Substitutions in a minibinder against a GIY-YIG domain-containing protein

The target, a GIY-YIG domain-containing protein: MAAAKKPKWWVYVLRCADGTLYTGVTTDVPRRLAQHNAGTAAKYTRSRGPVEVVHTEPAKGRGPALRREAAIKKLPRADKLALVARRAA

The starting 82-residue minibinder: SAREEIDRIAELGPSEEAERLLADLERRARSPELRRLVRRLRRRVRRARRRGEEELSDAIMDLFDELRDALANGESVAPPDQ

This is the structural model for those sequences.
Amino acid sequence: MAAAKKPKWWVYVLRCADGTLYTGVTTDVPRRLAQHNAGTAAKYTRSRGPVEVVHTEPAKGRGPALRREAAIKKLPRADKLALVARRAA
Amino acid sequence: SAREEIDRIAELGPSEEAERLLADLERRARSPELRRLVRRLRRRVRRARRRGEEELSDAIMDLFDELRDALANGESVAPPDQ
């Protein structure tokens, strides 16, 4: 920990106003959440706001973040909900 | 696979190699819509590279996400959804 740098990349899951889940990656979760709620981010969330962050995971880099995002996106909705119910991984 | 190819391009970040691979992908796109999406992504990556950025912006990551969605549902180029 003391020798490690802070993670630059995060995988996050948002719950949209219609109850659907959106998975993404970013270097700054608060900034990204604000972009989603301001309507200047992904098209999916623009019509489904407001959104809230319901899950975050740190990642060691861009590659690992992308691979984890892909894995989460492939999960059925029930499995995504189970992930969201867990403590941060 | 095409999904793995896109993820590897994103891992390269704003680099000359990423631009080259995106240009190749653009040429291989099966539809004008997919080609336009890849072209937008390639131009954004080039811009980030010109600006000396080491990480991909949220906007670029959104474009990668759109591209992955389009490819993951290969028989339809439906609008993104979740």
């Amino acid at each position: 920990m003391a020798a490690a740098k802070k993670p630059k990349w995060w995988v996050y899951v948002l719950r949209c106003a219609d109850g659907t889940l959106y998975t993404g990656v970013t270097t700054d979760v608060p900034r990204r959440l604000a972009q989603h709620n301001a309507g200047t981010a992904a098209k999916y969330t623009r019509s489904r706001g407001p959104v809230e962050v319901v899950h975050t995971e740190p990642a060691k880099g861009r590659g690992p973040a992308l691979r984890r995002e892909a894995a989460i996106k492939k999960l059925p909705r029930a499995d995504k909900l189970a992930l969201v119910a867990r403590r941060a991984a | 696979s095409a999904r793995e190819e896109i993820d590897r391009i994103a891992e390269l970040g704003p680099s000359e190699e990423a631009e080259r691979l995106l240009a190749d992908l653009e040429r291989r796109a099966r539809s004008p819509e997919l080609r336009r999406l890849v072209r937008r992504l390639r131009r954004r990556v080039r811009r980030a590279r010109r600006r000396g950025e080491e990480e991909l912006s949220d906007a670029i990551m959104d474009l990668f996400d759109e591209l992955r969605d389009a490819l993951a549902n290969g028989e339809s180029v439906a609008p993104p959804d979740q």

The target site spans helices (including Arg31, Arg32, Arg62, Leu66, Arg67 and Lys73), strands (Tyr22, Val25, Thr26) and loops (including Lys8 and Trp9). Every structure and binding effect here is computed, not measured. Substitutions are always in the binder. The starting design, which has no reliable modelled pose, is the first running best.

1. What does p.Glu55Trp/p.Gln82Leu do to two loop residues with no known target partners? Result: The candidate is a poorer predicted binder. Its placement remains uncertain, so contacts cannot say why.

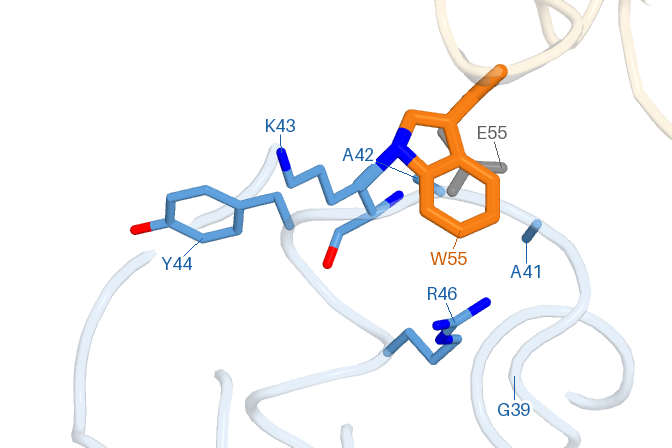
p.Glu55Trp near target Lys43 and Tyr44, old binder overlaid on the new pose, with the old side chain gray, the new orange and target residues blue. Dashes in these pictures mark polar contacts in a single prediction; a bond that most other predictions lack is treated as absent in the text.

2. How does p.Leu12Asp/p.Glu55Leu fare, adding a charge to helix 1 and removing one from the loop? Result: Predicted affinity decreases. No dependable pose emerges to explain it.

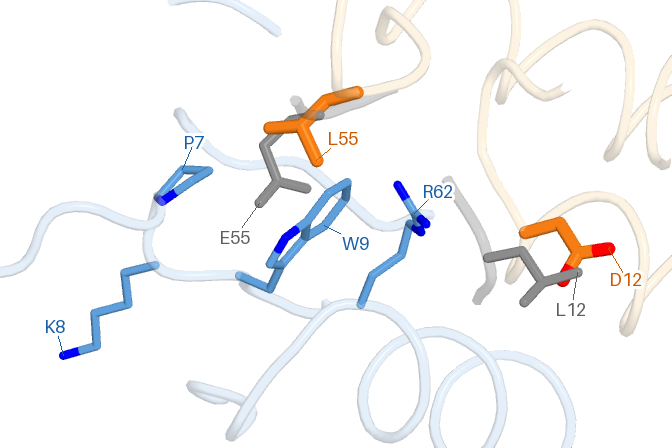
p.Glu55Leu and p.Leu12Asp, with target Lys8, Trp9 and Arg62.

3. What follows from p.Asp62Glu/p.Asp65Leu, which lengthens one helix 4 acid and makes another hydrophobic? Result: The candidate comes out behind in the prediction, its interface still undefined.

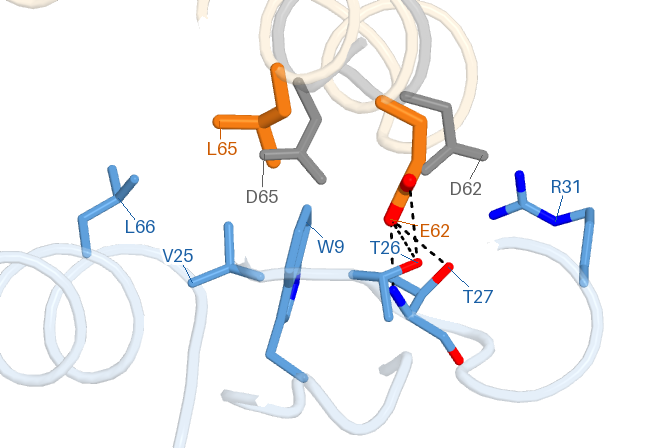
p.Asp62Glu and p.Asp65Leu, with target Trp9, Arg31 and Leu66, old binder overlaid.

4. What happens when p.Arg3Ala/p.Asp58Ser puts small, neutral side chains in helices 1 and 4? Result: The pair is predicted to weaken binding. Without a settled pose, neither change can be singled out.

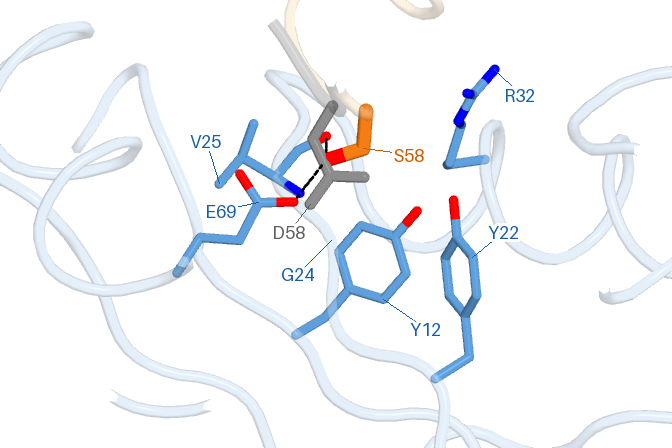
p.Asp58Ser, with target Tyr22, Val25 and Arg32, old binder overlaid.

5. How does p.Asp65Asn/p.Asp69Phe compare, trading two helix 4 acids for an amide and a ring? Result: It is a poorer predicted binder, again without trustworthy contacts.

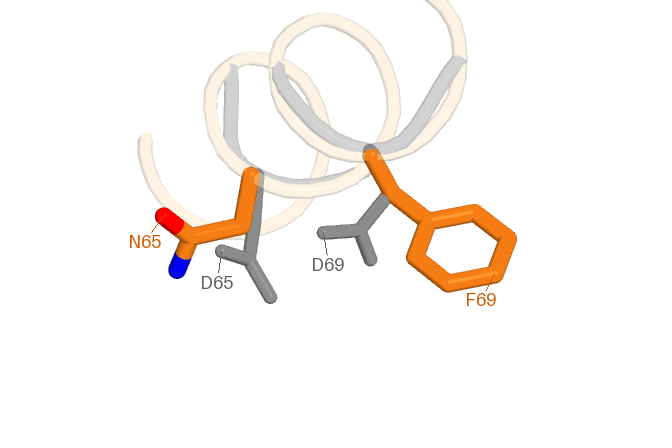
p.Asp65Asn and p.Asp69Phe, old binder overlaid, with no target residue close enough to draw.

6. What is the effect of p.Glu11Tyr/p.Asp58Asn, which neutralizes an acid in each of helices 1 and 4? Result: Predicted affinity falls, and the binding position stays unresolved.

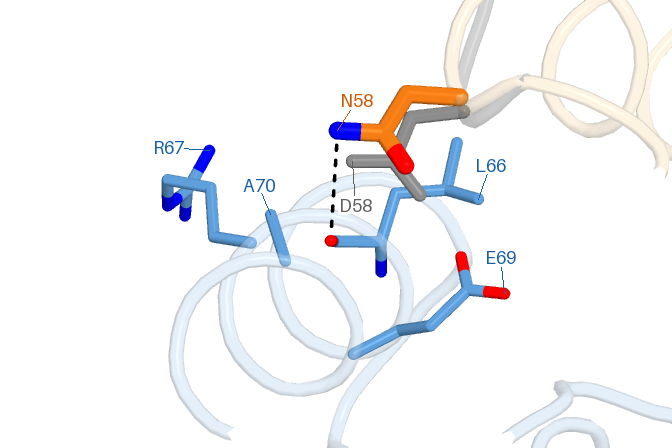
p.Asp58Asn, with target Leu66, Arg67 and Glu69, old binder overlaid.

7. What does p.Glu55Asp/p.Asp65Gly do, shortening the loop acid and removing a helix 4 side chain? Result: The candidate comes out far ahead in the prediction and becomes the running best. A defined pose appears: binder Asp55 forms salt bridges with target Lys8 and Arg62, and both packs against and hydrogen-bonds to Trp9. Binder Gly65 just grazes target Leu66 and Glu69. Glycine may let helix 4 approach more closely than larger residues while removing an acid near Glu69, but neither substitution is isolated.

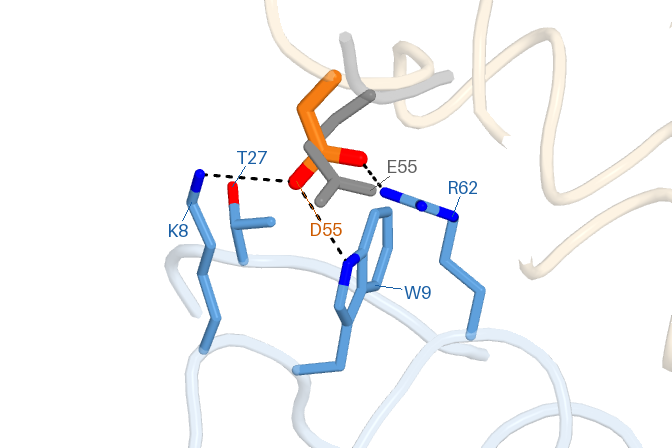
p.Glu55Asp, with target Lys8, Trp9 and Arg62.

8. Binder Arg3 lies near the like-charged target Lys74, while binder Asp7 rests against target Gly63 and Arg67, forming a salt bridge with the latter. How does p.Arg3Ala/p.Asp7Glu fare? Result: Predicted affinity increases, and both substitutions carry forward. Ala3 has no lasting contact, and Glu7 keeps the packing and bridge with Arg67. Binder Arg68 gains a salt bridge to target Glu69 and a hydrogen bond to Leu66's backbone, though it nears Lys73. Relieved repulsion may contribute, although Ala3 did not rescue candidate 4.

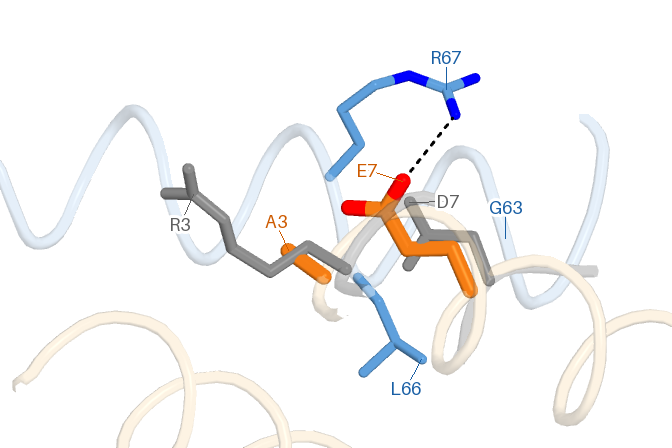
p.Asp7Glu and p.Arg3Ala, with target Gly63, Leu66 and Arg67.

9. Binder Glu11 hydrogen-bonds to the backbone of target Arg62 and Gly63, and binder Asp55 engages target Lys8, Trp9 and Arg62. What does p.Glu11Gln/p.Asp55Tyr do? Result: It is predicted to weaken binding greatly. The pose becomes unreliable, plausibly because two negative charges vanish beside a positive patch.

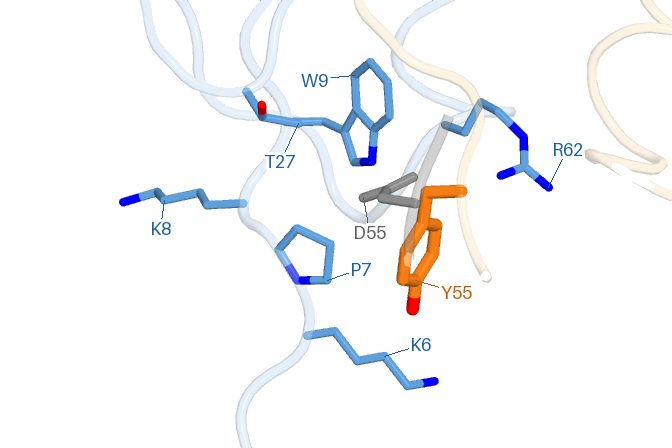
p.Asp55Tyr, with target Lys8, Trp9 and Arg62.

10. Binder Asp58 hydrogen-bonds to target Thr26, pairs with Arg31 and lies against Arg32; binder Met61 nestles among target Trp9, Val25, Arg62 and Leu66. What follows from p.Asp58Tyr/p.Met61Ile? Result: The candidate is a much poorer predicted binder and loses its defined pose. Tyrosine cannot replace the salt bridge, and branched isoleucine may fit less well than flexible methionine; either could be responsible.

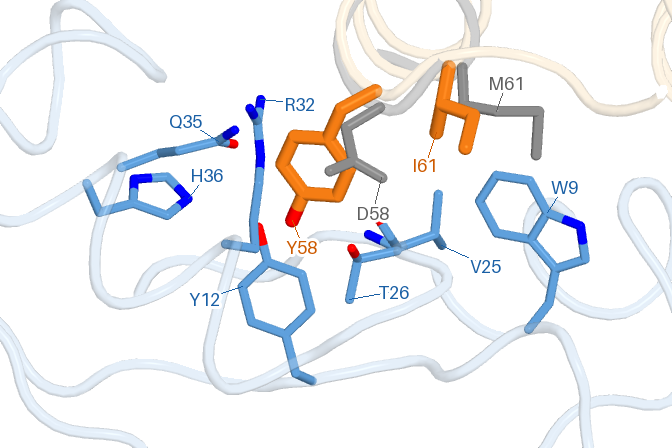
p.Asp58Tyr and p.Met61Ile on the earlier pose, with target Trp9, Val25, Thr26 and Arg32.

11. Binder Ser1 has no regular target partner, and Met61 occupies that largely hydrophobic patch. How does p.Ser1Leu/p.Met61Phe compare? Result: Predicted affinity drops sharply. Leu1 stays free and Phe61 touches the same residues as methionine. Despite new contacts elsewhere, hydrogen bonds from binder Ala10 to target Arg62 and binder Asp55 to target Trp9 disappear. The rigid ring may displace its neighbours, though its effect is not isolated.

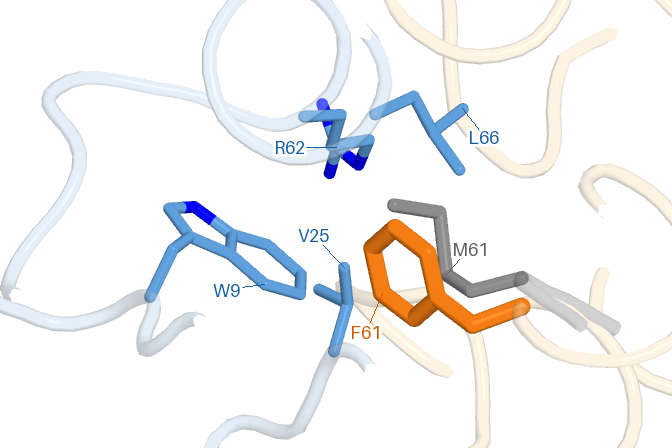
p.Met61Phe, with target Trp9, Val25, Arg62 and Leu66.

12. Binder Glu7 pairs with target Arg67, and binder Asp58 with target Arg31. What happens with p.Glu7Phe/p.Asp58Thr? Result: The candidate comes out far behind in the prediction, with no dependable pose. Neither replacement can form a salt bridge, which probably costs anchors in both helices.

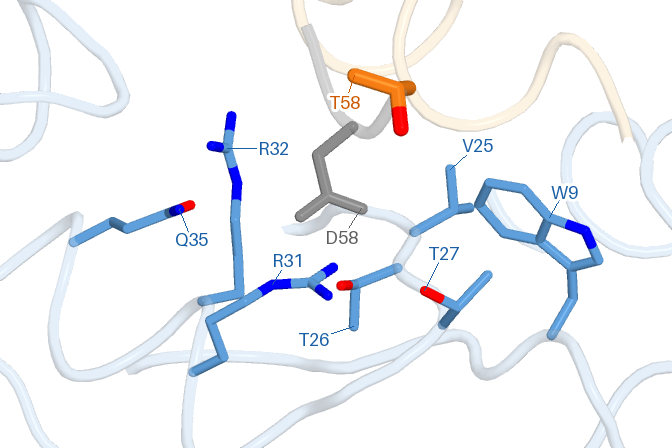
p.Asp58Thr on the earlier pose, with target Thr26, Arg31 and Arg32.

13. With binder Glu7 bridging to target Arg67, and binder Asp55 to target Lys8 and Arg62, what does p.Glu7Arg/p.Asp55Glu do? Result: Predicted affinity decreases greatly. The binder shifts, with Arg7 lying against target Leu66 and Ala70. Glu55 keeps target Trp9 and Arg62 but loses Lys8, and binder Glu11 exchanges its bonds to the target backbone for a bridge to Arg67. Repulsion between Arg7 and Arg67 is a likely cause.

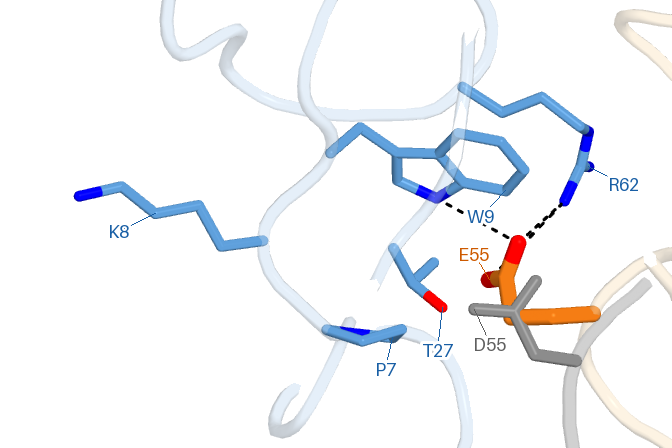
p.Asp55Glu, with target Lys8, Trp9 and Arg62.

14. Binder Asp55 engages target Lys8, Trp9 and Arg62; binder Arg68 bonds with target Glu69 and Leu66's backbone but sits near Lys73. How does p.Asp55Glu/p.Arg68Met fare? Result: It is a better predicted binder and becomes the running best. Glu55 keeps aspartate's contacts and adds packing against Arg62. Met68 only brushes target Leu66 and Ala70, while binder Asp69 now packs against Lys73, perhaps helped by the loss of a nearby positive charge. Glu55 is evidently acceptable, pointing to Arg7 as the problem in candidate 13 and to Gly65 as the main help in candidate 7.

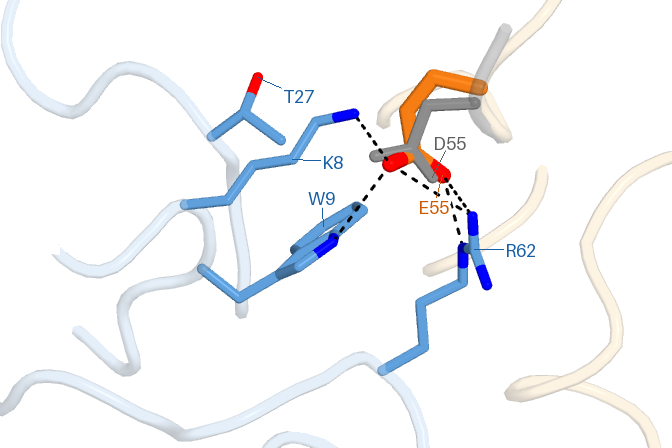
p.Asp55Glu, with target Lys8, Trp9 and Arg62.

15. Binder Glu55 holds target Lys8, Trp9 and Arg62, and binder Leu56 leans on Arg62. What is the effect of p.Glu55Arg/p.Leu56Pro? Result: The pair is predicted to weaken binding severely. Pro56 still touches Arg62, but Arg55 meets only target Pro7. Charge reversal probably drives it from its former partners, and proline may also constrain the loop.

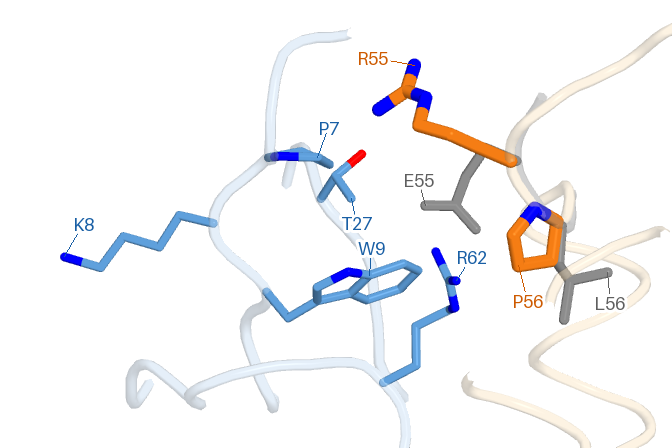
p.Glu55Arg and p.Leu56Pro, with target Pro7, Lys8, Trp9 and Arg62.

16. Binder Leu34 and Arg50, in helix 3, make no persistent target contact. What does p.Leu34Ala/p.Arg50Glu do? Result: Predicted binding is essentially unchanged, and the running best stays. Both replacements also lack steady contacts, which probably explains the indifference.

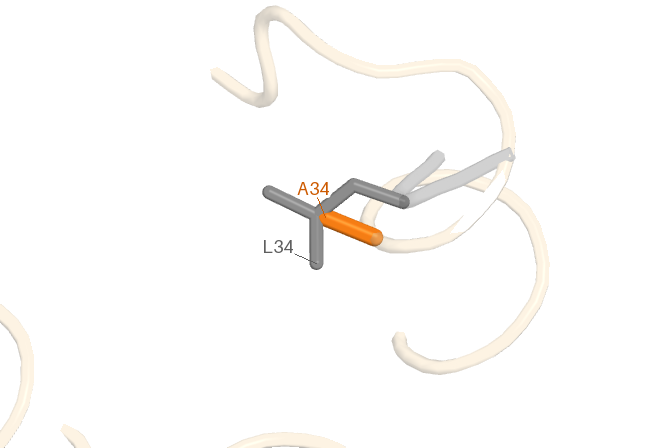
p.Leu34Ala, with no target residue close enough to draw.

The best design is candidate 14, a far better predicted binder than the start, with a confidently modelled interface. It carries p.Arg3Ala/p.Asp7Glu/p.Asp65Gly/p.Arg68Met, with position 55 back at glutamate.

Its sequence: SAAEEIERIAELGPSEEAERLLADLERRARSPELRRLVRRLRRRVRRARRRGEEELSDAIMDLFGELMDALANGESVAPPDQ

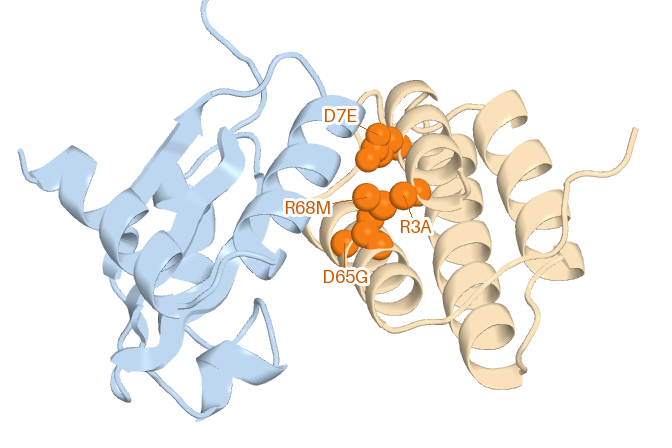
The final complex, target pale blue and binder pale orange, with side chains that differ from the start as orange spheres.

The predictions favor an acidic binder face around a small hydrophobic centre. Binder Glu7 pairs with target Arg67, binder Glu11 bonds to the backbone of target Arg62 and Gly63, and either acid at binder position 55 serves target Lys8, Trp9 and Arg62. Along helix 4, binder Asp58 meets target Thr26, Arg31 and Arg32, binder Asp62 pairs with target Arg32, and binder Asp69 with target Lys73. At the centre, flexible binder Met61 packs among target Trp9, Val25, Arg62 and Leu66, while binder Phe64 also covers Leu66.

Because substitutions came in pairs, individual preferences remain inferences. The predictions favor glycine at binder position 65 and neutral residues at 3 and 68, near target lysines. They disfavor branched or aromatic replacements at 61, loss of the acids at 7, 11, 55 and 58, and arginine at 7 or 55, facing the target's own positive charges.